Researcher: The target is a DUF1659 domain-containing protein, or possibly one domain of it, and the binder is a nanobody.

The target sequence: MNFELAEQSIQYTFGNKRYTNGLKSRMIKNVKKGAAADDLKKVGQAIAGLQEDSLDDVILVQKQRVIEAAE

The starting nanobody: QVQLQESGGGLVQPGGSLRLSCAASGFTFDNVVIGWVRQAPGEGREWVSAIAPKVGAIYYADSVKGRFTIARDNVKNTLYLLMDSLKSDDTAVYYCARKLLSDTFNVRENAYWGQGTQVTVSS

Where does the nanobody sit?

Modeller: It lies along a largely hydrophobic helical stretch of the target, made up of Leu40, Val43, Ala46, Gly49 and Leu50, with charged Asp39 and Lys42 near one end and Glu52 in a loop at the other. All three binder CDRs take part, as does framework Trp47. Numbering is sequential along each chain and follows no antibody scheme. Every structure and outcome here is a computed prediction, not a measurement.

Researcher: The first trial changes binder Val55 to Met, in CDR2. What happens?

Modeller: The variant is predicted to bind more weakly than the parent sequence, meaning the best design so far. Valine rests against target Leu40 and Val43, whereas with methionine the binder cannot be placed reliably. The longer chain may fit poorly there, and Val55 stays.

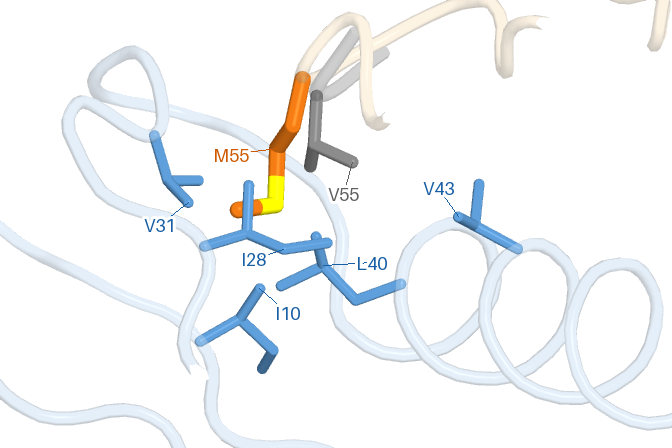
Val55 to Met, laid onto the parent pose near target Leu40 and Val43, with the old side chain gray, the new one orange and target residues blue. These views use one predicted model apiece and draw its polar contacts as dashes; the discussion ignores those that don't recur across predictions.

Researcher: What about Pro53 to Asn, in the same loop?

Modeller: Predicted binding is about the same. Proline has no steady target contact, and asparagine only grazes target Lys32. Binder Lys54 gains a backbone hydrogen bond to Lys32 but loses its salt bridge to target Asp39, which may be an even trade. The edit is not kept.

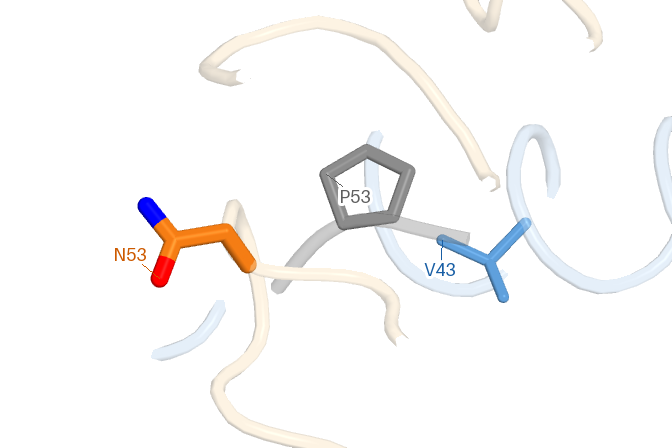
Pro53 to Asn, with target Val43.

Researcher: And Thr104 to Ile, in CDR3?

Modeller: This is expected to be a much weaker binder. Threonine lightly brushes target Gln45, and the isoleucine variant has no dependable pose. Losing a hydroxyl beside a polar residue may matter, though so light a contact hardly explains the size of the drop. Thr104 stays.

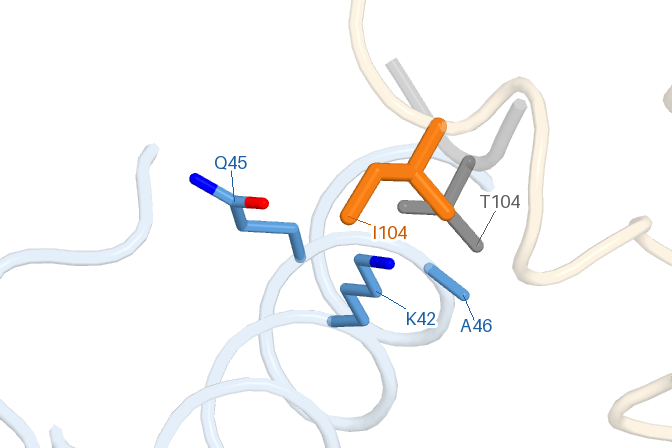
Thr104 to Ile, with target Lys42, Gln45 and Ala46.

Researcher: How does Leu101 to Tyr, also in CDR3, fare?

Modeller: It is predicted to bind more weakly, so leucine remains. Leu101 lies against target Lys42 and Val43, while tyrosine leaves the pose uncertain. A rigid ring with a polar tip may suit that surface less well than an aliphatic chain.

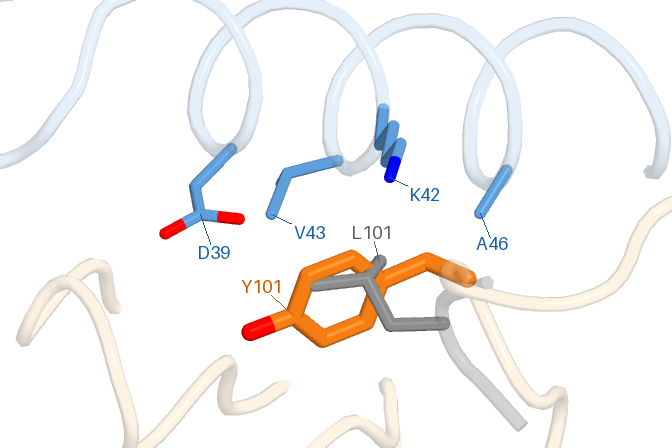
Leu101 to Tyr, with target Asp39, Lys42, Val43 and Ala46.

Researcher: What does Val33 to Leu do in CDR1?

Modeller: The variant is predicted to bind more tightly and becomes the parent sequence. Valine contacts target Ala46, and leucine, a carbon longer, reaches Leu50 as well. The pose shifts: binder Tyr59 meets target Ile47, binder Tyr60 makes a backbone hydrogen bond to target Arg26, and binder Asp62 forms a salt bridge with target Lys24. Binder Leu101 loses target Lys42. The benefit may come from both the longer reach and the new seating.

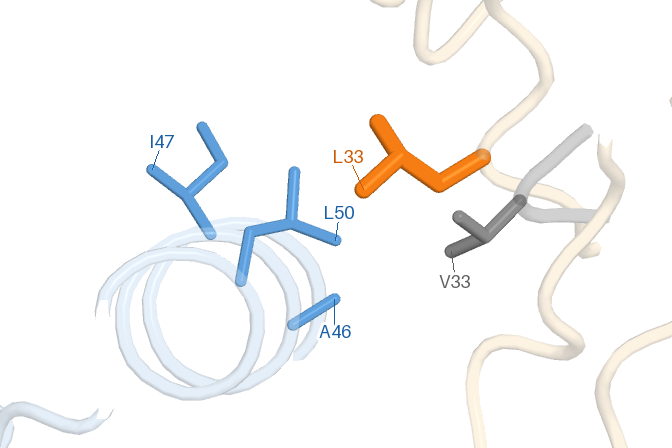
Val33 to Leu, with target Ala46, Ile47 and Leu50.

Researcher: What about Asn110 to Phe, in CDR3?

Modeller: A much weaker binder is expected, and the edit is dropped. Asparagine has no steady contact with the target, yet phenylalanine leaves no reliable pose. The contacts don't explain this; an effect on the loop's own shape is possible.

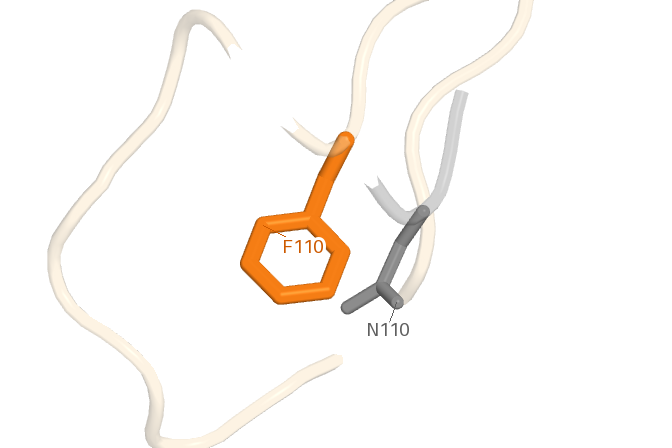
Asn110 to Phe, with no target residue close enough to draw.

Researcher: Back in CDR2, how does Val55 to Gly compare?

Modeller: It is predicted to bind far more weakly. In the current parent sequence, Val55 nestles among target Ala35, Asp39, Leu40 and Val43, and its backbone hydrogen-bonds to that of target Lys32. The glycine variant cannot be placed with confidence. Removing the side chain probably costs packing and loosens the loop, so valine stays.

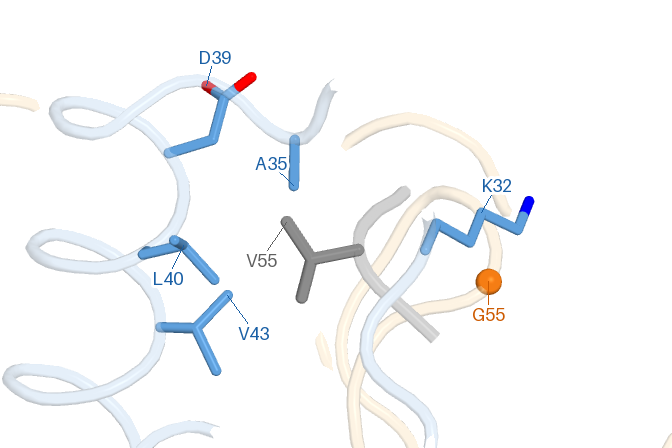
Val55 to Gly, laid onto the parent pose, with target Lys32, Ala35, Asp39, Leu40 and Val43.

Researcher: And Val55 to His?

Modeller: That variant is expected to bind about as tightly as the parent sequence. It takes a different pose, however, in which histidine makes no steady target contact. The result therefore doesn't show that histidine fits where valine sits, and the edit is not carried forward.

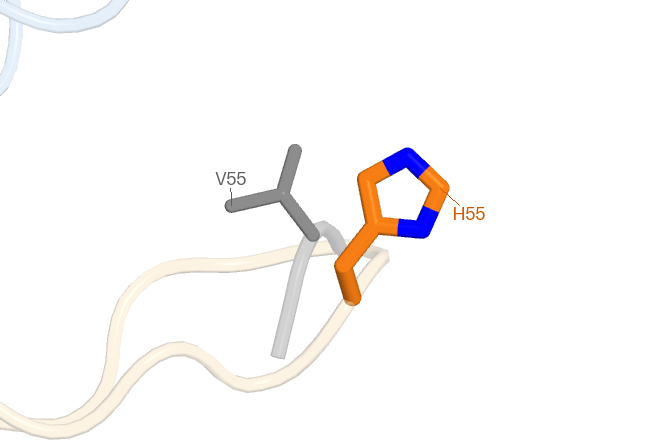
Val55 to His, with the old binder laid onto the new pose and no target residue close enough to draw.

Researcher: What happens with Tyr59 to Gln, further along CDR2?

Modeller: It is expected to be a weaker binder. Tyrosine spans target Arg26, Ile47, Leu50 and Gln51, whereas glutamine contacts Arg26 and Ile28. The salt bridge from binder Asp62 to target Lys24 also goes. New contacts from binder Trp47, Leu101 and Trp113 apparently don't compensate, and Tyr59 stays.

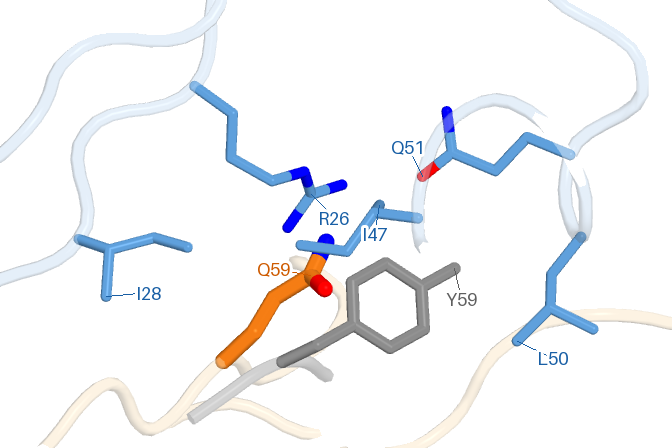
Tyr59 to Gln, with target Arg26, Ile28, Ile47, Leu50 and Gln51.

Researcher: And Tyr59 to Lys?

Modeller: This too is predicted to bind more weakly and is set aside. The ring's contacts give way to an uncertain pose. Lysine lacks a flat face and would bring positive charge near target Arg26, and either could contribute.

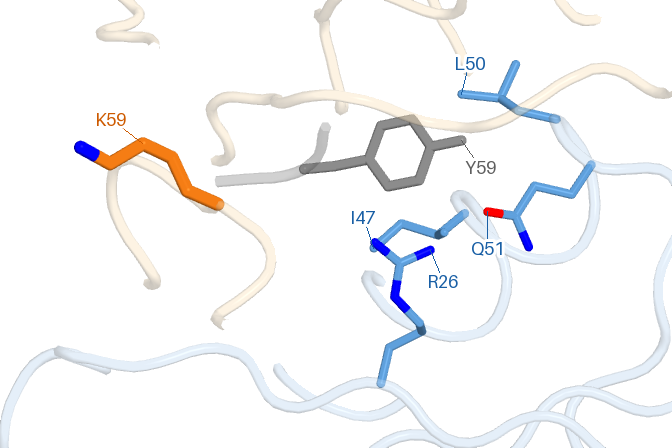
Tyr59 to Lys, with target Arg26, Ile47, Leu50 and Gln51.

Researcher: How about Val55 to Tyr?

Modeller: The prediction is a much weaker binder, so valine is retained. Its snug contacts around target Leu40 are replaced by no dependable arrangement. Taken with methionine, glycine and histidine, this suggests that the parent pose needs a compact hydrophobic side chain here, since the only substitute that holds level does so in another pose.

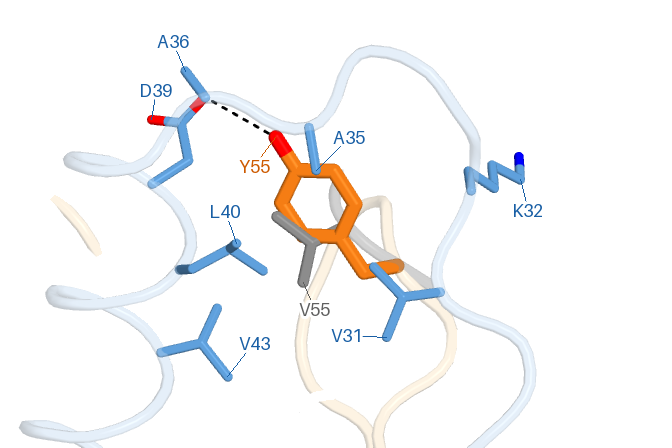
Val55 to Tyr, with target Lys32, Ala35, Asp39, Leu40 and Val43.

Researcher: What does Asp103 to Gly do in CDR3?

Modeller: It is predicted to bind more weakly, and Asp103 stays. Both residues only skim target Lys42, so the contacts don't account for the difference. Glycine may make the loop too flexible, or remove a mild attraction to that lysine.

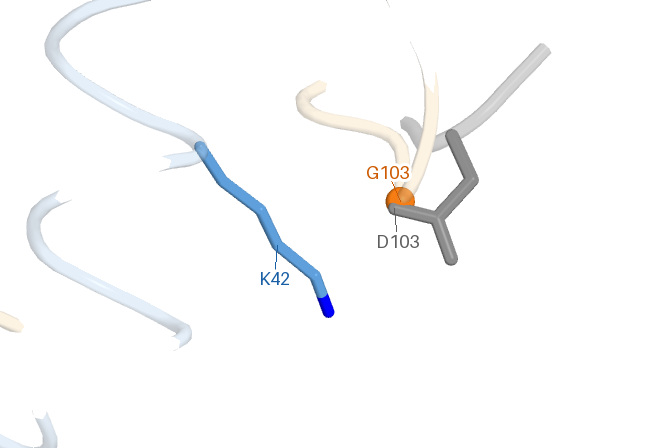
Asp103 to Gly, with target Lys42.

Researcher: And Gly56 to Gln, in CDR2?

Modeller: Predicted binding is essentially unchanged. Glycine brushes target Lys29, Asn30 and Lys32, while glutamine hydrogen-bonds to the Asn30 backbone and leans on Lys32. Binder Lys99 and Leu101 gain contacts, but binder Pro53 loses a backbone hydrogen bond to Lys32, and binder Tyr59 loses target Leu50 and Gln51. Gains and losses seem to cancel, and Gly56 remains.

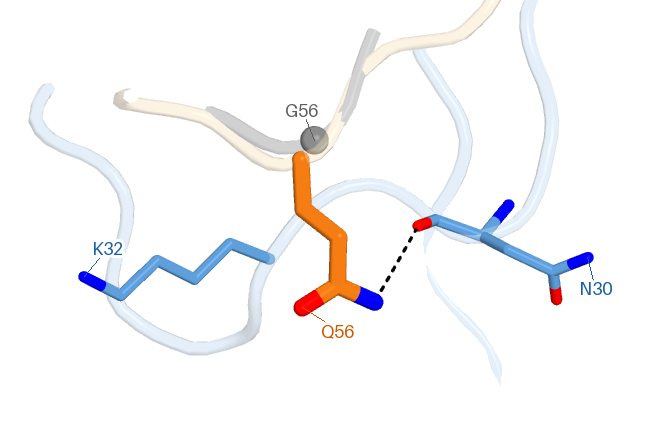
Gly56 to Gln, with target Asn30 and Lys32.

Researcher: How does Tyr59 to Phe fare?

Modeller: It is expected to bind about as well as the parent sequence, which keeps tyrosine. Phenylalanine holds on to target Arg26 and Ile47, though not Leu50 or Gln51. Set beside glutamine and lysine, this suggests that the aromatic ring matters more than the hydroxyl.

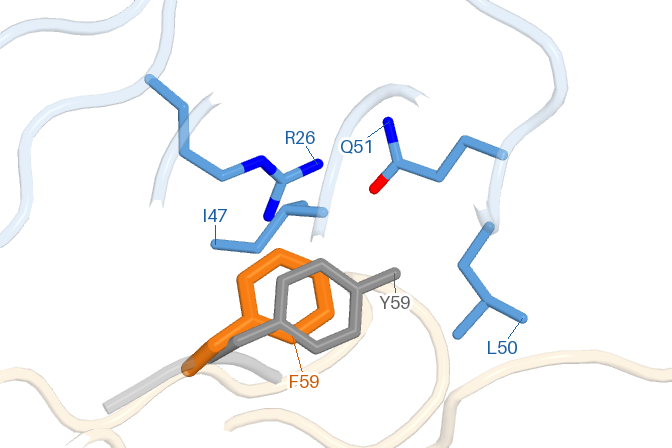
Tyr59 to Phe, with target Arg26, Ile47, Leu50 and Gln51.

Researcher: What about Ala57 to Leu, also in CDR2?

Modeller: This is expected to be a stronger binder, and it becomes the parent sequence. Alanine reaches only target Ile28, whereas leucine also meets Tyr12 and Val43, plausibly filling a hydrophobic space between the target's strands and helix. In the binder framework, Val37 gains target Leu50, and Trp47 settles against target Ile47 and hydrogen-bonds to its backbone. Binder Leu33 and Tyr59 give up target Leu50, and binder Val55 gives up target Val43.

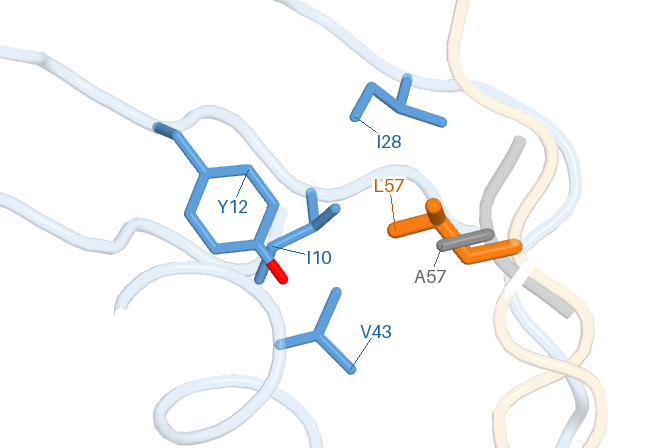
Ala57 to Leu, with target Ile10, Tyr12, Ile28 and Val43.

Researcher: And Lys99 to Val, in CDR3?

Modeller: The variant is predicted to bind more tightly and is carried forward as the parent sequence. Both side chains contact target Ala46, so the contacts alone give no reason. Valine may suit that nonpolar spot because it avoids the cost of partly burying a charge.

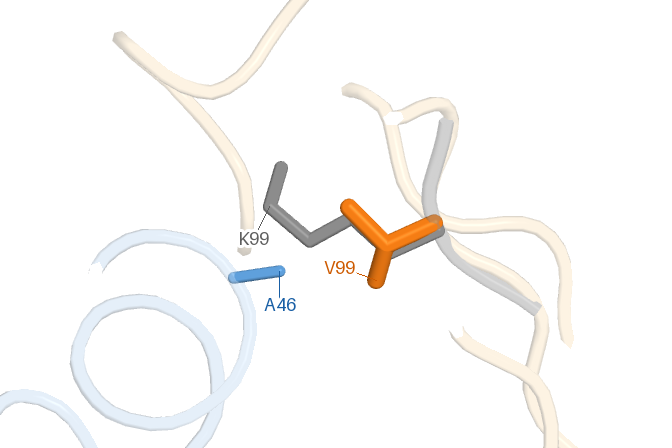
Lys99 to Val, with target Ala46.

Researcher: What happens with Tyr59 to Val?

Modeller: It is predicted to bind far more weakly, so tyrosine stays. Valine keeps target Ile28 and Ile47 but loses Arg26. Binder Trp47 exchanges its hydrogen bonds for other contacts, and binder Val37 loses target Leu50. Hydrophobicity alone seems insufficient here, perhaps because it takes a broad ring to cover both the arginine and the isoleucines.

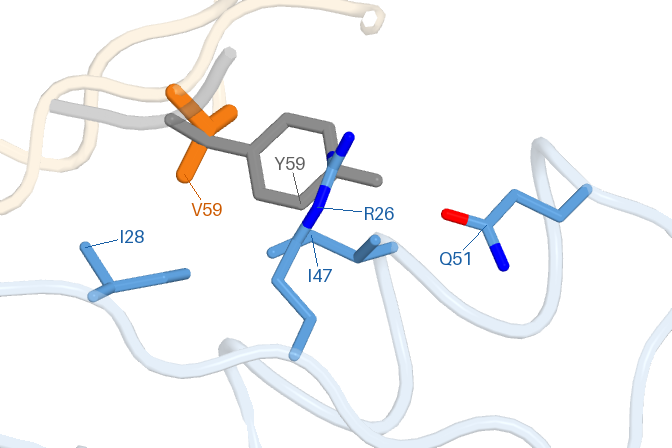
Tyr59 to Val, with target Arg26, Ile28, Ile47 and Gln51.

Researcher: Which design ranks best overall?

Modeller: The one combining Val33 to Leu, Ala57 to Leu and Lys99 to Val. It is expected to be a much stronger binder than the starting nanobody, and its interface is predicted with confidence.

Its sequence: QVQLQESGGGLVQPGGSLRLSCAASGFTFDNVLIGWVRQAPGEGREWVSAIAPKVGLIYYADSVKGRFTIARDNVKNTLYLLMDSLKSDDTAVYYCARVLLSDTFNVRENAYWGQGTQVTVSS

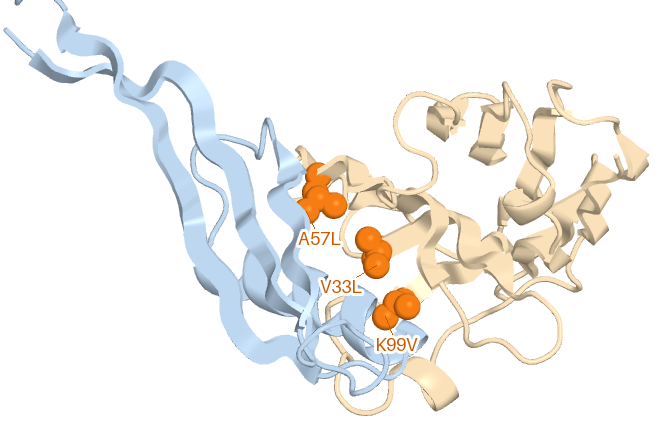
The whole final complex, with the target pale blue, the binder pale orange and the side chains that differ from the start as orange spheres.

Researcher: So what does this target want from a binder?

Modeller: The predictions favor aliphatic side chains sized to the target's hydrophobic face. Binder Leu33 and Val99 cover target Ala46, binder Leu57 bridges target Tyr12, Ile28 and Val43, and binder Leu101 lies against target Lys42 and Val43. They also favor compact valine at binder position 55 and an aromatic ring, tyrosine or phenylalanine, at 59.

In the final model, binder Val37, Trp47, Val107 and Trp113 surround target Leu50. Polar contacts line the edges: binder Thr104 hydrogen-bonds to target Gln45, and binder Lys54, Asp62 and Arg108 form salt bridges with target Asp39, Arg26 and Glu52, respectively, though no trial isolates those bridges.

On the binder, the predictions argue against methionine and especially glycine or tyrosine at 55, nonaromatic replacements at 59, lysine at 99 and tyrosine at 101. They also favor keeping Asp103, Thr104 and Asn110 in CDR3, where an edit can weaken predicted binding even when the original residue makes little contact with the target.